User: What surface does this antibody Fv cover? Its target is an antitoxin Xre/MbcA/ParS-like toxin-binding domain-containing protein from Xanthomonadales.

Target sequence: MTARTLEAWIVSLATLVTEDAREARRWYRSETIAQLDHTTAHELVQTGRGPAVVLFLLDVLRCELPAAAQAGSPQARMIRTA

Starting Fv: VH: QVQLVQSGAEVKKPGSSVKVSCKASGGSISDAPTSWVRQAPGQGLEWMGWIFLKFGLENYAQKFQGRVIITADESSNTAYMELNSLKSEDTAVYYCAKLDPLALIKSPGDSPDALDIWGQGTMVTVSS VL: DIVLTQTPLSLPVSLGDQASISCRSSQSLLASNGNNFLHWYLQKPGQSPKLLIYKASNRFSGVPDRFSGSGSGTDFTLKISRVEAEDLGVYFCSQSLYDFITTFGAGTKLELK

Advisor: It covers a largely hydrophobic, helical face. With each chain numbered sequentially, VH lies over the target's M1, W9, L16 and the stretch from P51 to R62. VL overlaps it there, continues to L65, and hydrogen bonds around target R62 and C63. All structures here are models, and every effect on binding is computed from them rather than measured.

User: What does VH L104I do?

Advisor: It is predicted to be tolerated. In CDR-H3, leucine rests against target L61 and R62, while isoleucine only grazes L61. That packing apparently contributes little, and the starting design remains the parent.

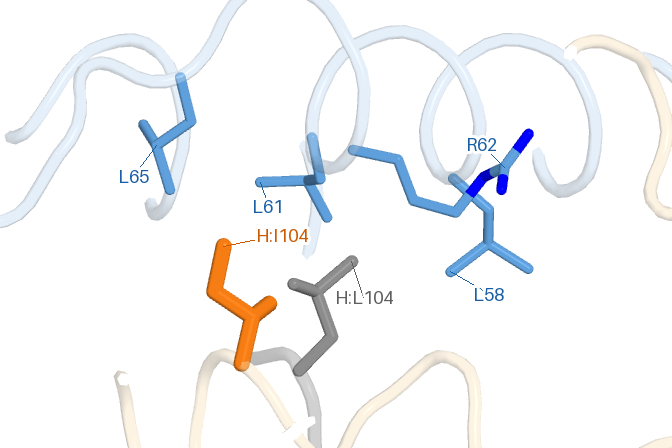
VH L104I near target L58, L61, R62 and L65, with the old side chain gray, the new one orange and the target's residues blue. These views use one predicted model apiece and draw its polar contacts as dashes; the text goes by what most predictions agree on, which may be fewer bonds.

User: And VL S96Y?

Advisor: The modelled interface deteriorates. This CDR-L3 position hydrogen bonds to target R62 through its backbone with either residue, and nearby VL Y98 even gains packing on target C63. The contacts don't explain the decline, though the ring may be too bulky here.

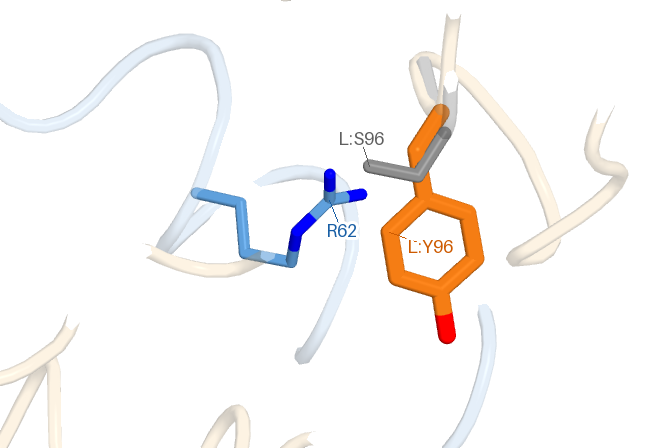
VL S96Y beside target R62.

User: How does VH L57M fare?

Advisor: Predicted binding is about unchanged. This CDR-H2 residue keeps its contact with target P51 and trades L55 for V54. One hydrophobic contact seems to substitute for another, and the parent keeps leucine.

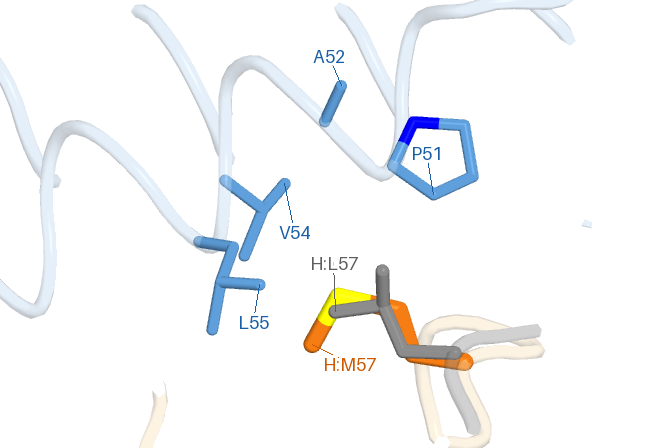
VH L57M with target P51, A52, V54 and L55.

User: What about VL S96N?

Advisor: This replacement is predicted to strengthen binding, and the mutant becomes the parent. The backbone hydrogen bond to target R62 persists, with no new contact to account for the gain. A modest polar side chain may support the loop better than serine or a large ring does.

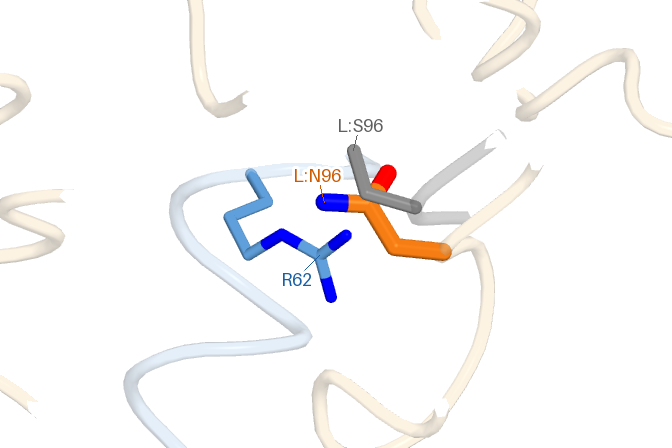
VL S96N beside target R62.

User: What happens with VH F55I?

Advisor: It is predicted to be damaging. Phenylalanine in CDR-H2 lies against target M1, W9 and V54. Isoleucine keeps W9 and V54 and adds P51 and L55, but loses M1, while VH I105 loses contact with target L13. A flat aromatic ring probably fits beside the tryptophan better than an aliphatic chain.

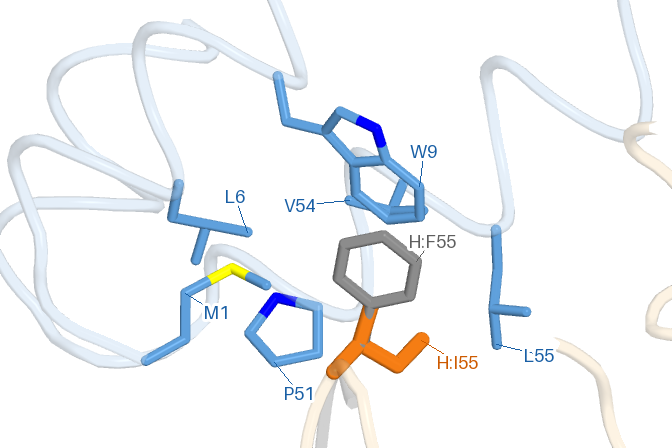
VH F55I among target M1, L6, W9, P51, V54 and L55.

User: And VL F100P?

Advisor: The modelled interface deteriorates sharply. From CDR-L3, phenylalanine reaches target L55, L58 and R62, whereas proline makes no lasting contact. VL D99 also loses its packing on target L55 and its backbone hydrogen bond to D59, and VL S32 loses its backbone-to-backbone bond with target C63. Proline both removes the ring and restricts the main chain, which plausibly unsettles the neighbouring contacts.

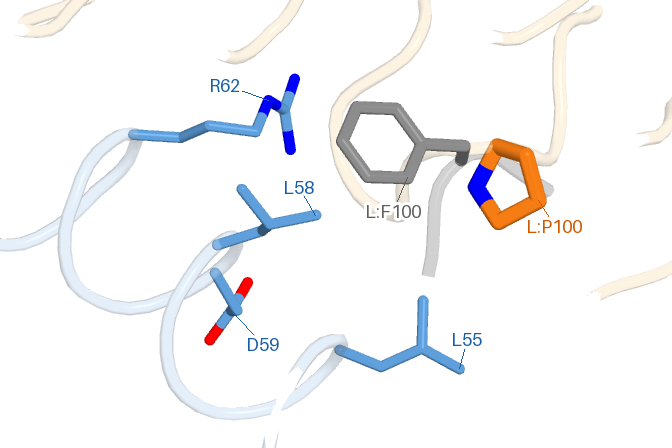
VL F100P facing target L55, L58, D59 and R62.

User: Now that the parent carries VL N96, what does VH L104I do?

Advisor: The prediction is essentially neutral, so leucine stays. Its packing on target L61 and R62 gives way to a glancing contact with Q70, and VH I105 loses target L13. These contacts seem to matter little.

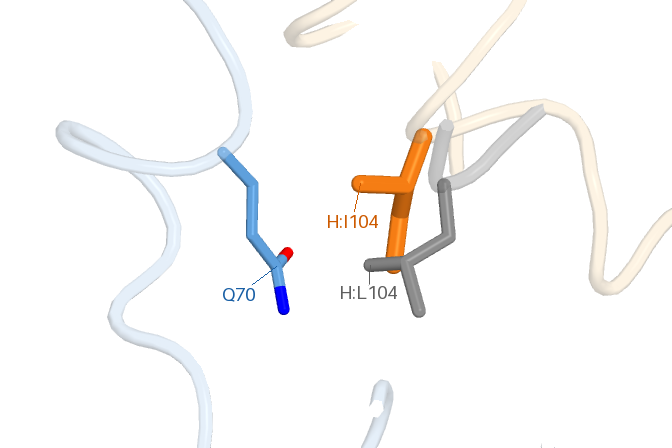
VH L104I near target Q70, with the old binder laid onto the new pose.

User: How about VL N33Y?

Advisor: It is predicted to weaken binding. This CDR-L1 asparagine hydrogen bonds to the backbone of target R62, C63 and L65 at a helix end, and packs against C63 through L65. Tyrosine makes none of those bonds and lies against E64 and P66, while VL S32 loses its hydrogen bonds to target C63. The likely problem is a large ring keeping the loop from sitting close to the target backbone.

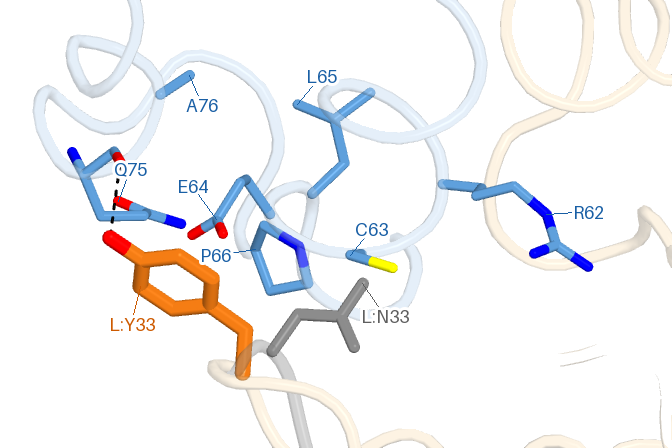
VL N33Y with target R62 through P66, Q75 and A76.

User: What is the effect of VH K54L?

Advisor: The modelled interface improves, making this mutant the new parent. Lysine in CDR-H2 packs against target W9, and leucine keeps that contact while adding M1. An uncharged, greasy side chain probably suits these nonpolar neighbours better than one with a charged tip.

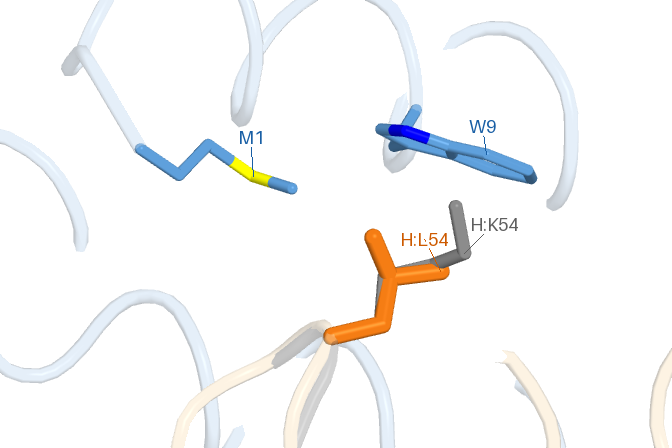
VH K54L beside target M1 and W9.

User: And VH L104I with VH L54 in place?

Advisor: It is again predicted to be tolerated, and is not carried forward. Leucine has no persistent target contact in this parent, and isoleucine packs against target Q70. The shifting partners suggest a loosely held position.

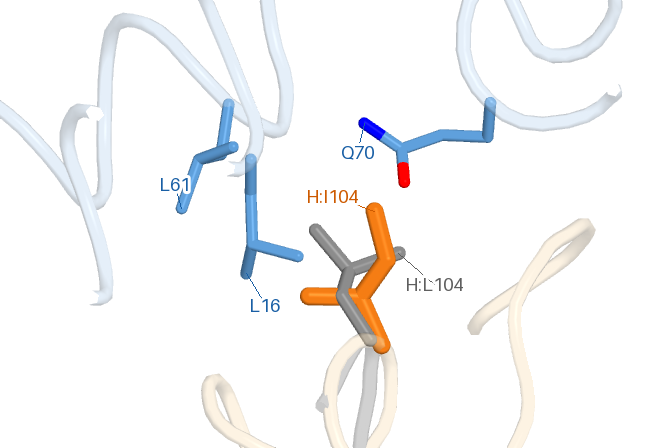
VH L104I with target L16, L61 and Q70.

User: What does VH P33I do?

Advisor: It is predicted to be advantageous, and the parent takes it on. Neither proline nor isoleucine at this CDR-H1 position makes steady contact with the target, so the contacts offer no explanation. An indirect effect on loop shape or packing within the antibody is possible.

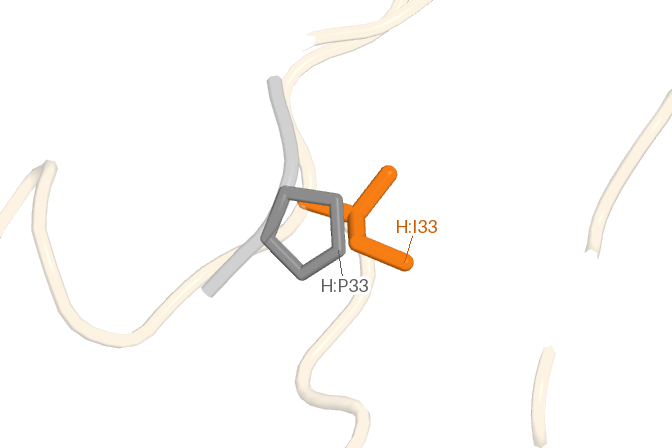
VH P33I, with the old binder laid onto the new pose and no target residue close enough to draw.

User: And VL N35E?

Advisor: The modelled interface is about as good as before, and the parent stands. Asparagine in CDR-L1 only brushes target R62, and glutamate has no stable contact. An acid could pair with that arginine, but no such pairing appears.

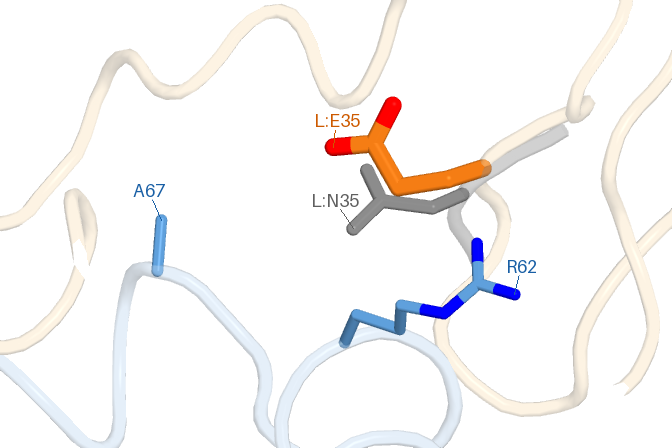
VL N35E near target R62 and A67.

User: What about VL S32N?

Advisor: Little changes in predicted binding, so serine stays. This CDR-L1 position keeps its backbone-to-backbone bond with target C63 but loses serine's additional bond to that backbone. Asparagine instead hydrogen bonds to target E64 and packs against E64 and Q75, while VL F37 loses target C63. Gains and losses appear to cancel.

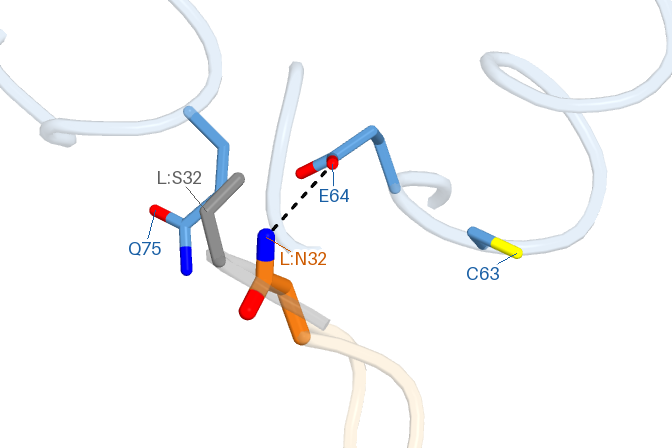
VL S32N with target C63, E64 and Q75.

User: How does VL N33G fare?

Advisor: It is predicted to be tolerated, though it does not displace the parent. Of asparagine's packing and hydrogen bonds along target R62 through L65, glycine retains only the backbone-to-backbone bond with C63, and VL S32 loses its equivalent bond. The asparagine side chain thus looks dispensable, which suggests that tyrosine's problem is its bulk.

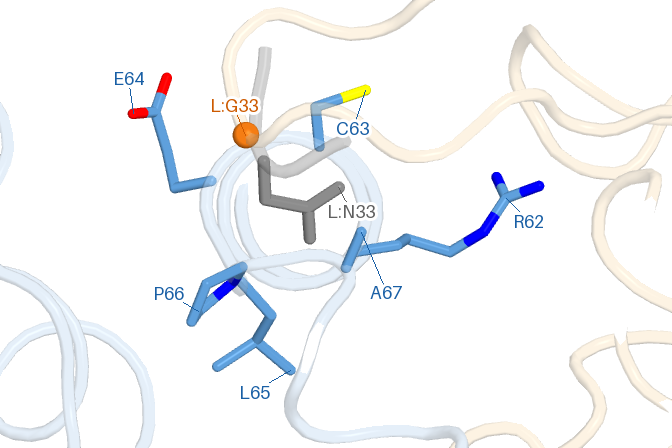
VL N33G alongside target R62 through A67.

User: And VL F100Y?

Advisor: The predicted result is level with the parent, which keeps phenylalanine. Tyrosine gives up target L55 and L58 but still packs against R62 and now hydrogen bonds to it. VL N96 gains a hydrogen bond to that arginine, and VH D113 exchanges packing on it for a salt bridge. VH L57 picks up target L55, while VL F37 loses target C63. Polar contacts seem to offset the lost hydrophobic ones.

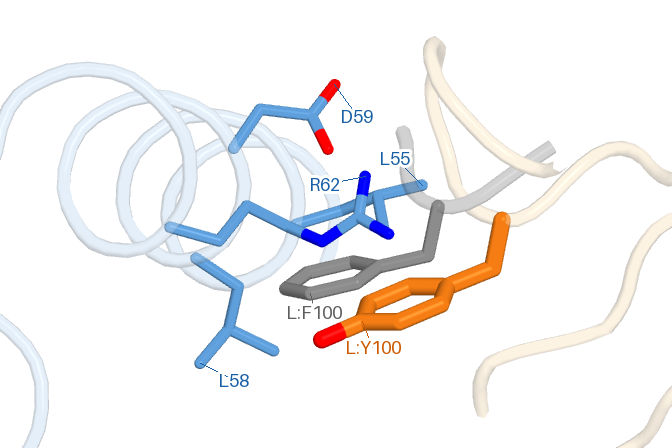
VL F100Y facing target L55, L58, D59 and R62.

User: What happens with VH F55M?

Advisor: This mutant is predicted to weaken binding. Phenylalanine in this parent touches target M1, L6, W9 and V54, and methionine keeps all but L6. Since isoleucine also falls short, hydrophobicity alone seems insufficient, and the ring's broad, rigid shape probably matters.

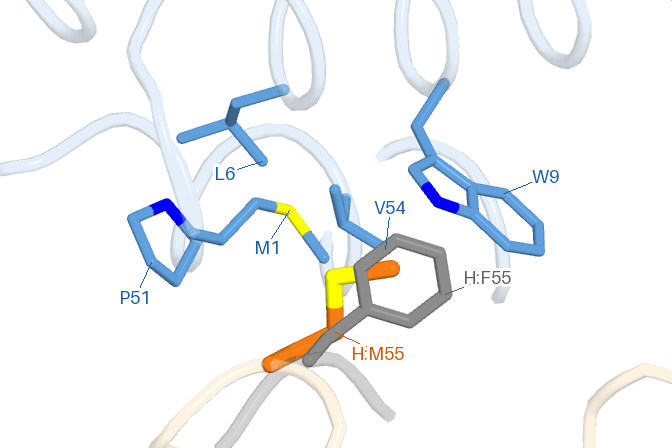
VH F55M among target M1, L6, W9, P51 and V54.

User: Which design is best overall?

Advisor: The one carrying VH P33I+K54L and VL S96N. It is predicted to bind far better than the starting Fv, and its interface is modelled with confidence.

Final Fv: VH: QVQLVQSGAEVKKPGSSVKVSCKASGGSISDAITSWVRQAPGQGLEWMGWIFLLFGLENYAQKFQGRVIITADESSNTAYMELNSLKSEDTAVYYCAKLDPLALIKSPGDSPDALDIWGQGTMVTVSS VL: DIVLTQTPLSLPVSLGDQASISCRSSQSLLASNGNNFLHWYLQKPGQSPKLLIYKASNRFSGVPDRFSGSGSGTDFTLKISRVEAEDLGVYFCSQNLYDFITTFGAGTKLELK

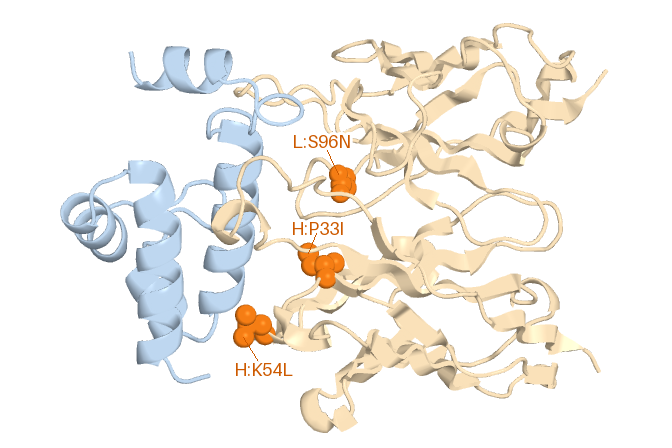
The whole final complex, with the target pale blue, the binder pale orange and side chains that differ from the start as orange spheres.

User: What does this target want from a binder?

Advisor: The predictions favor hydrophobic cover over target M1, L6, W9 and V54, with phenylalanine at VH 55 and leucine rather than lysine at VH 54. VH W50 and F52 cover target L55 and L58, although no mutant tests them.

Around target R62 and C63, they favor an aromatic residue at VL 100, asparagine at VL 96, and a small residue at VL 33 that lets CDR-L1 hydrogen bond to the target backbone. Away from direct contact, isoleucine is preferred to proline at VH 33. VH 57, VH 104, VL 32 and VL 35 accept the replacements tried without a predicted gain.

The choices to avoid are tyrosine at VL 33 or VL 96, isoleucine or methionine at VH 55, and above all proline at VL 100.